Client: The target is the bacterial phosphocarrier protein HPr: MEIKISVSQKLKILIYPGLHARPGSEFVKYCQQFDSDVEIKVGDKTANGKSLLSLFKIEPKQFSIIDLHITGSDEEELMENLINWKTEAYSSKDDFDNENIEEEELQVFETVDDE

The starting antibody Fv, numbered sequentially along each chain, is: VH: DVQLQESGPSLVKPSQTLSLTCSVTGDSVSSSSWSWIRKFPGNRLEYMGYVKSDGELYYNPSLKSRISITRDTSKNQYYLDLNSVTTEDTATYYCANHMLRYWGQGTLVTVSA VL: DIVLTQSPATLSVTPGNSVSLSCRASQSVFNNLHWYQQKSHESPRLLIKFASKSASGIPSRFSGSGSGTDFTLSINSVETEDFGMYFCQQNKEIIFTFGGGTKLEIK

Modelled complex:
Amino acid sequence: MEIKISVSQKLKILIYPGLHARPGSEFVKYCQQFDSDVEIKVGDKTANGKSLLSLFKIEPKQFSIIDLHITGSDEEELMENLINWKTEAYSSKDDFDNENIEEEELQVFETVDDE
Amino acid sequence: DVQLQESGPSLVKPSQTLSLTCSVTGDSVSSSSWSWIRKFPGNRLEYMGYVKSDGELYYNPSLKSRISITRDTSKNQYYLDLNSVTTEDTATYYCANHMLRYWGQGTLVTVSA
Amino acid sequence: DIVLTQSPATLSVTPGNSVSLSCRASQSVFNNLHWYQQKSHESPRLLIKFASKSASGIPSRFSGSGSGTDFTLSINSVETEDFGMYFCQQNKEIIFTFGGGTKLEIK
């Protein structure tokens, strides 16, 4: 009898526009470097974190709460890398619309406590 | 606990292929990602590449034409082949998991005529 | 390739004193910078992850700071078991690179 072990975490997306466009493709490529399967849930929708098309169907926008489920031999390492992940992005739509503001290195996710 | 141990020849002649084995215990070679690293005289470390659990390979571009990483799941081993060696390939070779949390003890390979 | 430049190459210290080791990246690695210790005849040991987070079981006298291109490993009150090599390593790119190392030796 084998017990399948996985890790789960609720995460709030901090960056504009969220996990689509360039940040979304970067997320997918980052996950693809690891062995573990990645499942993202937003409400009733699910996505494969290693599939760009799958991710873009759910459109995880800024400040959305996602449920991240990772299963595999490197599940804890991947979760830790994602929780600490920074990328170049905007902090808001207003900054994105301002021609004088450039992307900056931003934390992508904030962990959300379970209640 | 995951344990890794390198084995292979300590002396290889120039132009030959350097071949090393990493024996893995405490995990399955087919279920994880595994890497090779080397440390030159003078303490410079070089990440050589890794193989994912699904067999996908990522090689350091500086070695791409000469390096091969393979696995044998029945023996729970993975291998390094480095072709056409020169004395510049003299180093201590380490096997490790992908994220470098578990390392073998290292094995010195000298390339000399 | 992302080049990591460590300084100084050698750092002599009397046990009990504190030291700082520098790692500078040729381009931003964000916080994807990790520190390893390697003592003579041993394999590298992870000390600090993501620039500033202690690895499991690492003494609190080790700490890391920085982001982007400039990183520091600090050792408060160096102990005799701390002597050896220290390497920074980046995993921002698929093929990792290491700094040239800093040798910490007894003064």

Consultant: Every structure and effect here is computed rather than measured, resting on a model's assessment of the predicted interface.

Client: What does heavy-chain Val29Asp/Trp34Ile do? Neither original residue keeps a target contact.

Consultant: It is predicted to be advantageous and becomes the incumbent, the basis for subsequent designs. Asp29 sits near the like-charged target Glu2, and light-chain Asn91 loses its hydrogen bond to target Asn81, but heavy-chain His98 now lies against target Phe34. The benefit may come indirectly, through loop positioning.

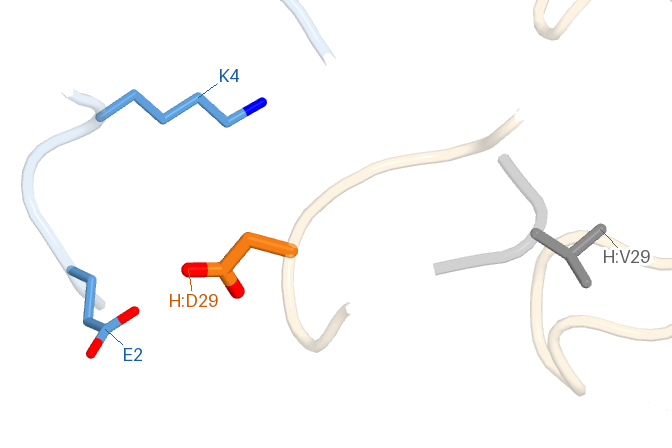
Heavy-chain Val29Asp near target Glu2 and Lys4, with the old binder overlaid on the new pose (old side chain gray, new orange, target blue). The close-ups each come from a single predicted structure, whose polar contacts are dashed; a bond that most other predictions lack is treated as absent in the text.

Client: And heavy-chain Ser32Gly with light-chain Asn31Pro?

Consultant: Ser32 grazes target Asp35 and Ser73; Asn31 hydrogen-bonds to target Asn84's backbone and touches Lys86. The design is predicted to bind more weakly. Glycine still grazes its neighbours, and proline touches both partners without hydrogen bonding. Light-chain contacts shift around target Glu105, so proline may reshape its loop.

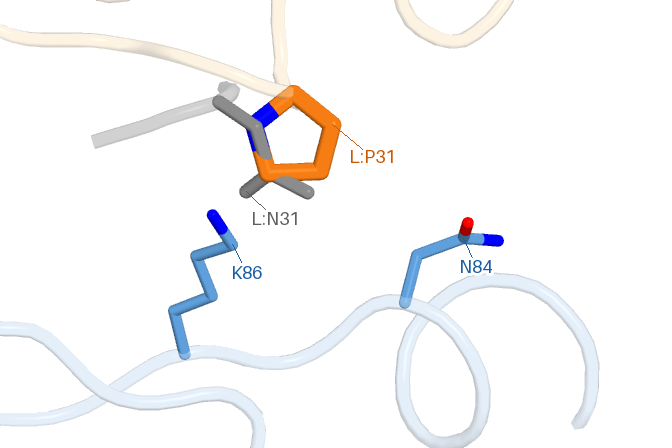
Light-chain Asn31Pro beside target Asn84 and Lys86.

Client: What about heavy-chain Ser30Arg/Ser32His with light-chain Phe30Tyr/Ala55Val?

Consultant: Both serines brush target Ser73, Phe30 covers target Lys86, Thr87, Glu88 and Glu105, and Ala55 has no stable contact. This is expected to be a stronger binder and becomes the incumbent. Arg30 hydrogen-bonds to target Gly72's backbone and rests against Ser73. Tyr30 loses the Glu88 contact, while His32 and Val55 add none. Arginine's reach may help, but its contribution is not isolated.

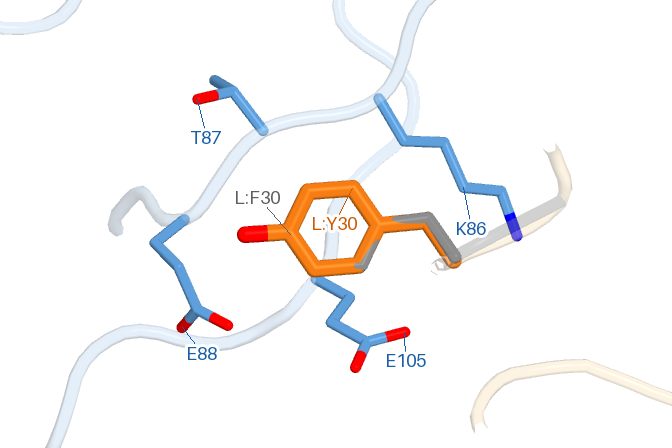
Light-chain Phe30Tyr beside target Lys86, Thr87, Glu88 and Glu105.

Client: Heavy-chain Ser33Gly/Ser53Asn with light-chain Ser28Glu/Phe50Glu?

Consultant: Both heavy-chain serines hydrogen-bond to target Asp35, and Ser28 to target Glu105; Phe50 lies across target Glu80, Asn81 and Asn84. The combination is predicted to be severely damaging, with no reliable placement. The added carboxylates plausibly repel those target glutamates.

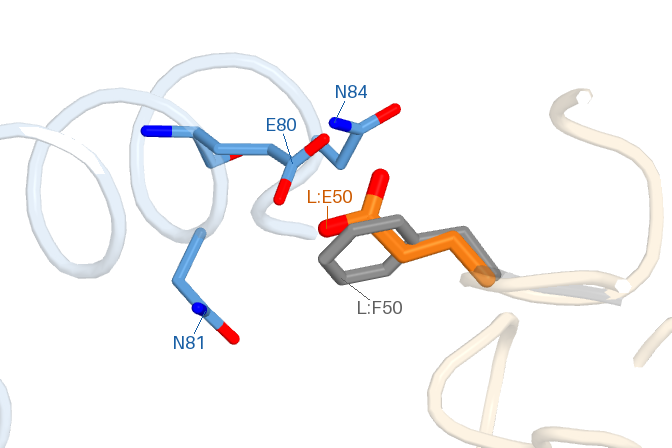
Light-chain Phe50Glu, overlaid on the incumbent's pose, near target Glu80, Asn81 and Asn84.

Client: Heavy-chain Tyr50Ser/Ser53His/Met99Asn with light-chain Phe50Thr?

Consultant: Tyr50 bonds to target Gln33's backbone and Ser53 to target Asp35; Met99 touches target Phe34 and Glu77, and Phe50 the helix around target Asn81. Predicted binding is much weaker, and the arrangement uncertain. Smaller polar replacements probably sacrifice packing.

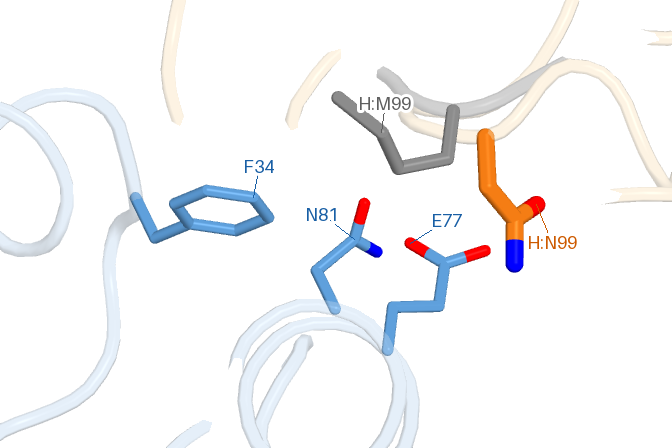
Heavy-chain Met99Asn, overlaid on the incumbent's pose, near target Phe34 and Glu77.

Client: Heavy-chain Arg30Ser/Ser33Gly/His98Arg with light-chain Tyr30Phe?

Consultant: These residues respectively engage target Gly72 and Ser73, Asp35, Gln33 and Phe34, and the Lys86 patch. A far weaker binder is expected. Ser30 loses contact, Gly33 keeps only its backbone bond, Arg98 trades packing for a hydrogen bond to Gln33, and Phe30 regains target Glu88. The heavy-chain losses may add up.

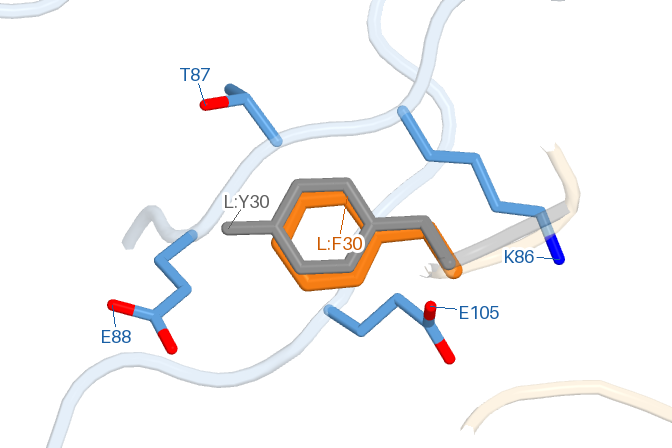
Light-chain Tyr30Phe beside target Lys86, Thr87, Glu88 and Glu105.

Client: How does heavy-chain Ser31Tyr/Ser33Ile/His98Gln/Met99Leu fare?

Consultant: The serines bond to target Ser73 and Asp35 respectively, while His98 and Met99 meet target Phe34. It is predicted to bind much more weakly, leaving new contacts unclear. Isoleucine lacks the hydroxyl that served Asp35, one possible cause.

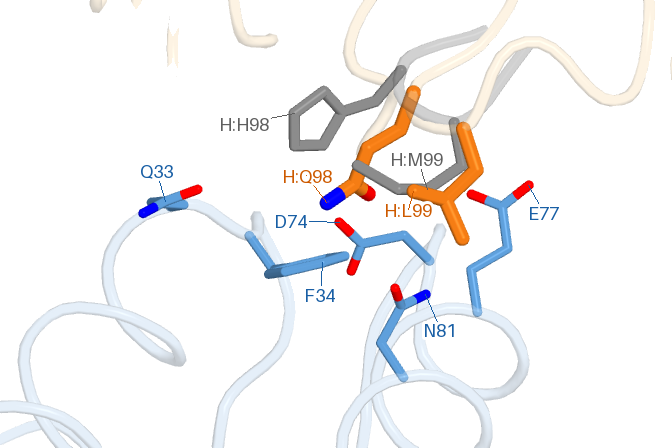
Heavy-chain His98Gln/Met99Leu, overlaid on the incumbent's pose, near target Gln33, Phe34 and Glu77.

Client: Heavy-chain Lys52Leu with light-chain Phe50Asn?

Consultant: Lys52 bonds to target Gln32's backbone and touches Gln33, though near target Lys50; Phe50 covers the target's Asn81 helix. The pair is predicted to be very damaging, without a dependable pose. Lost bonding or packing presumably outweighs any relief of charge repulsion.

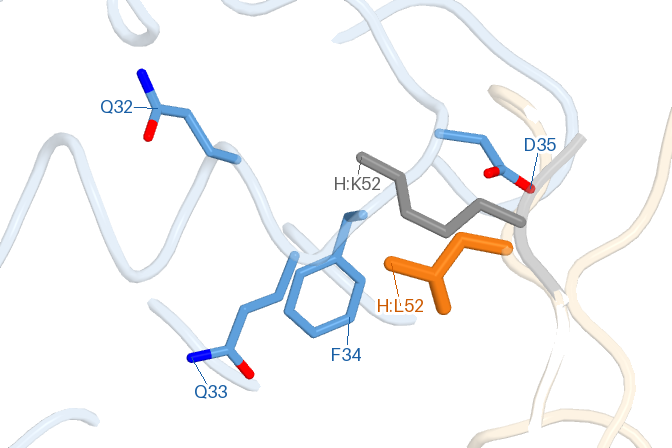
Heavy-chain Lys52Leu, overlaid on the incumbent's pose, near target Gln32 and Gln33.

Client: Heavy-chain Ser31Tyr/Ser53Thr with light-chain Ser28Asp/Ile94His?

Consultant: The serines bond to target Ser73, Asp35 and Glu105 respectively, and Ile94 touches target Gln33. This is expected to be a much weaker binder, with unresolved geometry. Aspartate may repel Glu105, and the larger residues may crowd the interface.

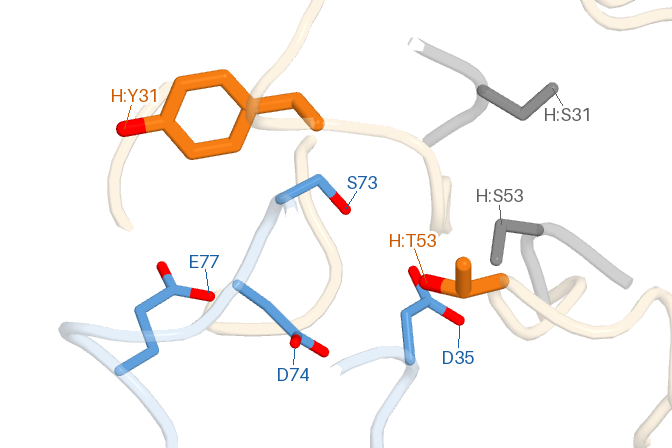
Heavy-chain Ser31Tyr/Ser53Thr, overlaid on the incumbent's pose, near target Asp35 and Ser73.

Client: Heavy-chain Met99Arg with light-chain Ile94Val?

Consultant: Met99 rests against target Phe34 and Glu77, and Ile94 against target Gln33. Predicted binding weakens sharply, and no convincing complex emerges. Arginine's charge may suit the phenyl ring poorly despite the nearby glutamate, though valine could also lose packing.

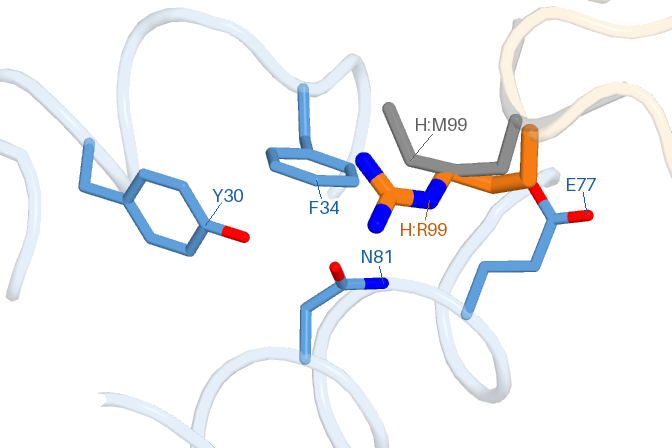
Heavy-chain Met99Arg, overlaid on the incumbent's pose, near target Phe34 and Glu77.

Client: What about heavy-chain Ser53Met/Arg101Gln?

Consultant: Ser53 bonds to target Asp35 through backbone and hydroxyl; Arg101 forms a salt bridge with target Glu80. The pair is predicted to be tolerated, with binding about unchanged, so the incumbent stays. Met53 retains the backbone bond and Gln101 hydrogen-bonds to Glu80. Heavy-chain Arg71 gains a salt bridge to Asp35, perhaps offsetting backbone bonds lost by heavy-chain Ser31 and Ser33.

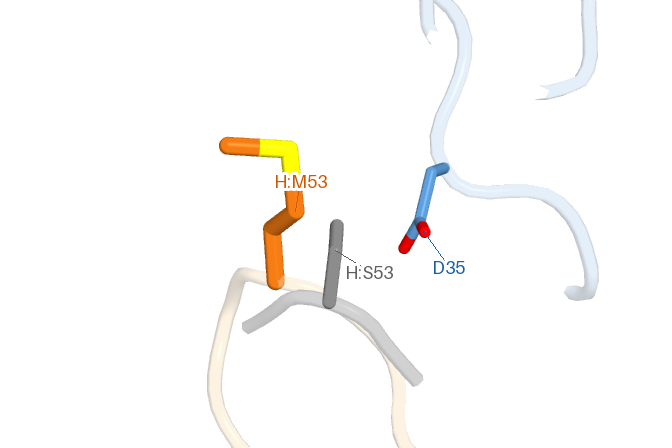
Heavy-chain Ser53Met beside target Asp35.

Client: Heavy-chain Lys52Leu with light-chain Asn91Thr?

Consultant: Lys52 engages target Gln32 and Gln33, while Asn91 only skims target Asn81. The design is predicted to bind far more weakly and cannot be placed reliably. A second setback involving Lys52Leu suggests lysine's hydrogen bond matters, although neither design isolates it.

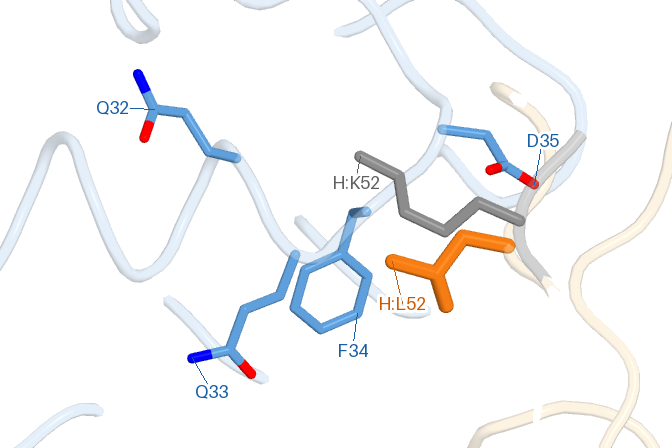
Heavy-chain Lys52Leu, overlaid on the incumbent's pose, near target Gln32 and Gln33.

Client: And heavy-chain Met99Lys/Arg101Thr?

Consultant: Met99 contacts target Phe34 and Glu77; Arg101 pairs with target Glu80. This is predicted to be strongly damaging, with contacts undetermined. Since losing that salt bridge was tolerated alongside Ser53Met, suspicion falls more on replacing methionine.

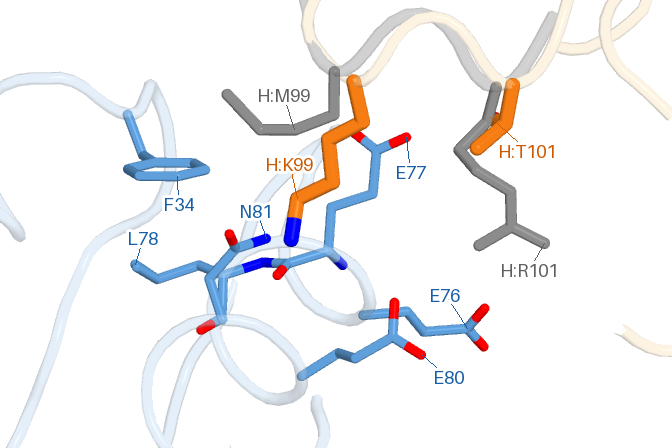
Heavy-chain Met99Lys/Arg101Thr, overlaid on the incumbent's pose, near target Phe34, Glu77 and Glu80.

Client: Heavy-chain Asn97Ser with light-chain Phe50Ala?

Consultant: Asn97 hydrogen-bonds to target Glu77, and Phe50 spans target Glu80, Asn81 and Asn84. A much weaker binder is expected, its orientation unsettled. Alanine probably cannot replace the ring's surface, and serine may fall short of Glu77.

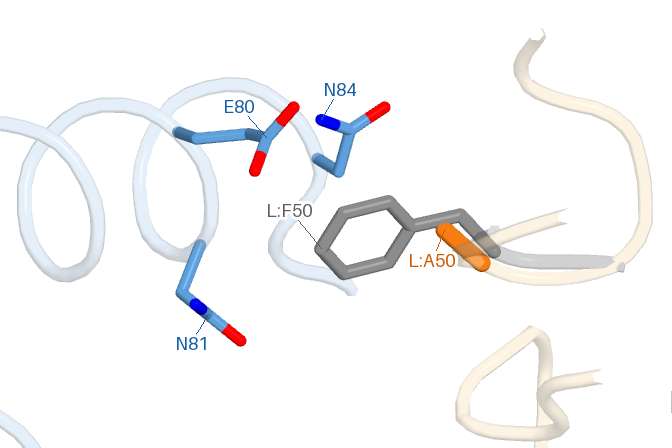
Light-chain Phe50Ala, overlaid on the incumbent's pose, near target Glu80, Asn81 and Asn84.

Client: Heavy-chain Ser33Asn/Lys52Thr/Met99Tyr with light-chain Ser28Gly?

Consultant: Their target partners include Asp35, Gln32, Phe34 and Glu105, respectively. The substitutions are predicted to be highly damaging and yield no trustworthy structure. Disturbing three hydrogen-bonding side chains and a packing residue together may be too much.

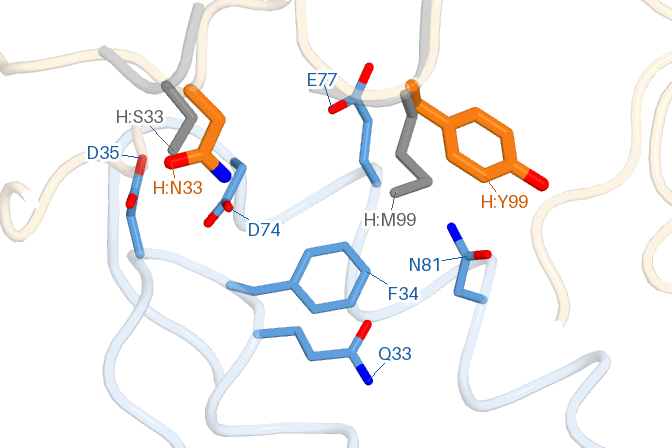
Heavy-chain Ser33Asn/Met99Tyr, overlaid on the incumbent's pose, near target Phe34 and Asp35.

Client: Heavy-chain Lys52Tyr/Ser53Pro with light-chain Asn31Ser/Lys49Gly?

Consultant: The first three bond to target Gln32, Asp35 and Asn84, and framework Lys49 forms a salt bridge with target Glu80. Far weaker binding is predicted, with no clear docking arrangement. Proline cannot donate a backbone hydrogen bond and glycine cannot pair with Glu80; both may contribute.

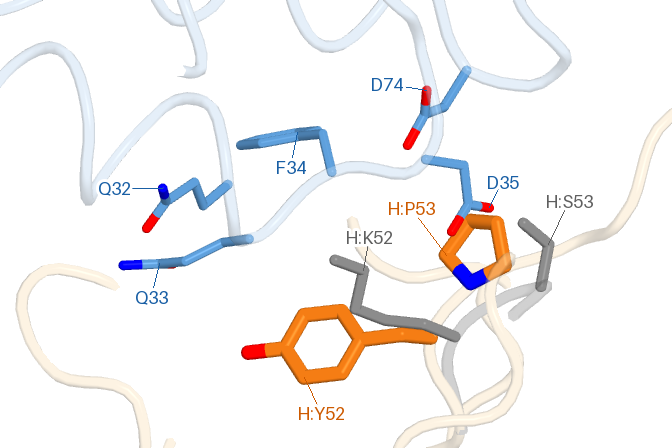
Heavy-chain Lys52Tyr/Ser53Pro, overlaid on the incumbent's pose, near target Gln32, Gln33 and Asp35.

Client: Heavy-chain Leu57Ala with light-chain Asn31Ser?

Consultant: Leu57 has no lasting contact; Asn31 bonds to target Asn84's backbone and touches Lys86. The design is predicted to bind more tightly and becomes the incumbent. Ser31 hydrogen-bonds to Lys86, light-chain Asn91 regains its bond to target Asn81, and Ala57 stays clear. Those bonds may explain the gain, but neither substitution is isolated.

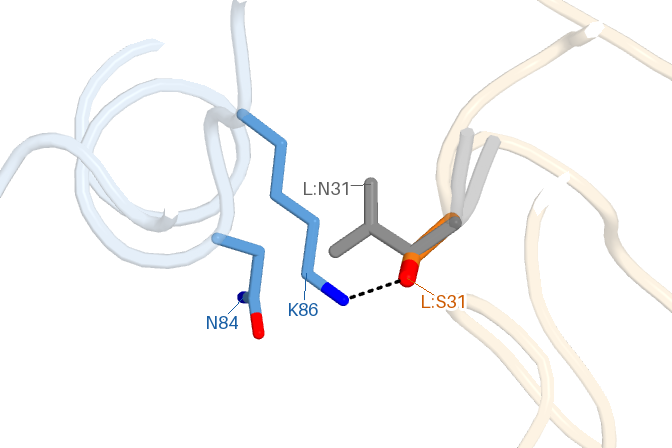
Light-chain Asn31Ser beside target Asn84 and Lys86.

Client: Heavy-chain Tyr50Asn with light-chain Ser31Phe/Lys49His/Phe50Gln?

Consultant: These contact target Gln33, Lys86, Glu80 and the Asn81 helix, respectively. The set is predicted to be severely damaging, with no credible pose. Removing two aromatic rings, a hydroxyl and a dependable positive charge likely undermines several contacts.

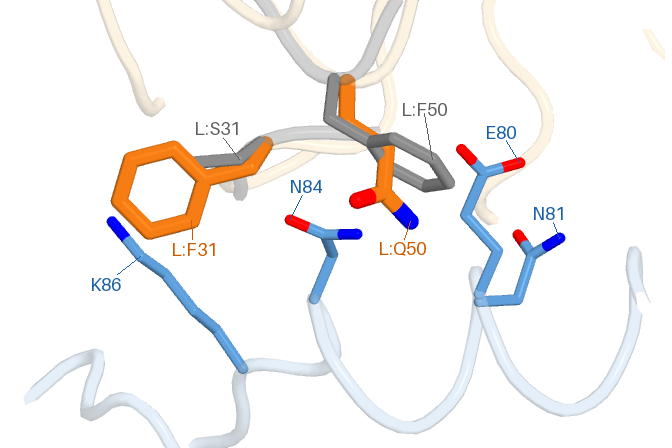
Light-chain Ser31Phe/Phe50Gln, overlaid on the incumbent's pose, near target Glu80, Asn81, Asn84 and Lys86.

Client: Which design is best overall?

Consultant: The one carrying heavy-chain Val29Asp/Ser30Arg/Ser32His/Trp34Ile/Leu57Ala and light-chain Phe30Tyr/Asn31Ser/Ala55Val, predicted to bind far more tightly than the start through a confidently modelled interface: VH: DVQLQESGPSLVKPSQTLSLTCSVTGDSDRSHSISWIRKFPGNRLEYMGYVKSDGEAYYNPSLKSRISITRDTSKNQYYLDLNSVTTEDTATYYCANHMLRYWGQGTLVTVSA VL: DIVLTQSPATLSVTPGNSVSLSCRASQSVYSNLHWYQQKSHESPRLLIKFASKSVSGIPSRFSGSGSGTDFTLSINSVETEDFGMYFCQQNKEIIFTFGGGTKLEIK

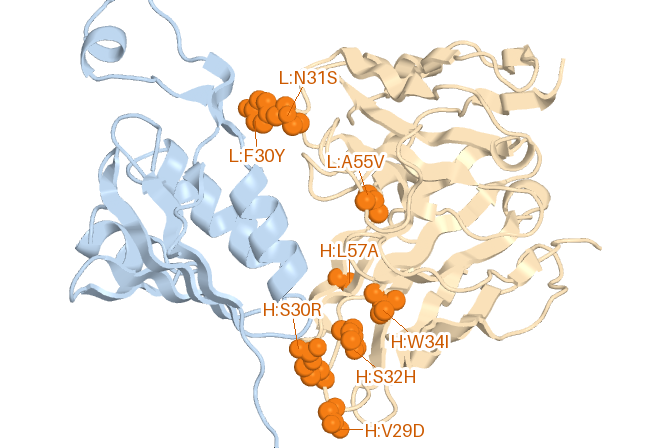
The final complex, target pale blue and binder pale orange, with substituted side chains as orange spheres.

Client: What does this target want from a binder?

Consultant: The predictions favor nonpolar packing surrounded by hydrogen-bond donors. On the heavy chain, that means Met99 and His98 against target Phe34, Ser33's hydroxyl and position 53's backbone at target Asp35, and Arg30, Tyr50 and Lys52 reaching the target's backbone. On the light chain, it means aromatic Phe50 on the Asn81 helix, an aromatic at position 30 and small, polar Ser31 by target Lys86, and positive Lys49 opposite target Glu80.

They disfavor charge at heavy-chain 99, replacing heavy-chain Ser33 or Lys52, removing the light-chain Phe50 ring, and acids at light-chain 28 facing target Glu105. Because every design combines substitutions, these individual preferences remain inferences.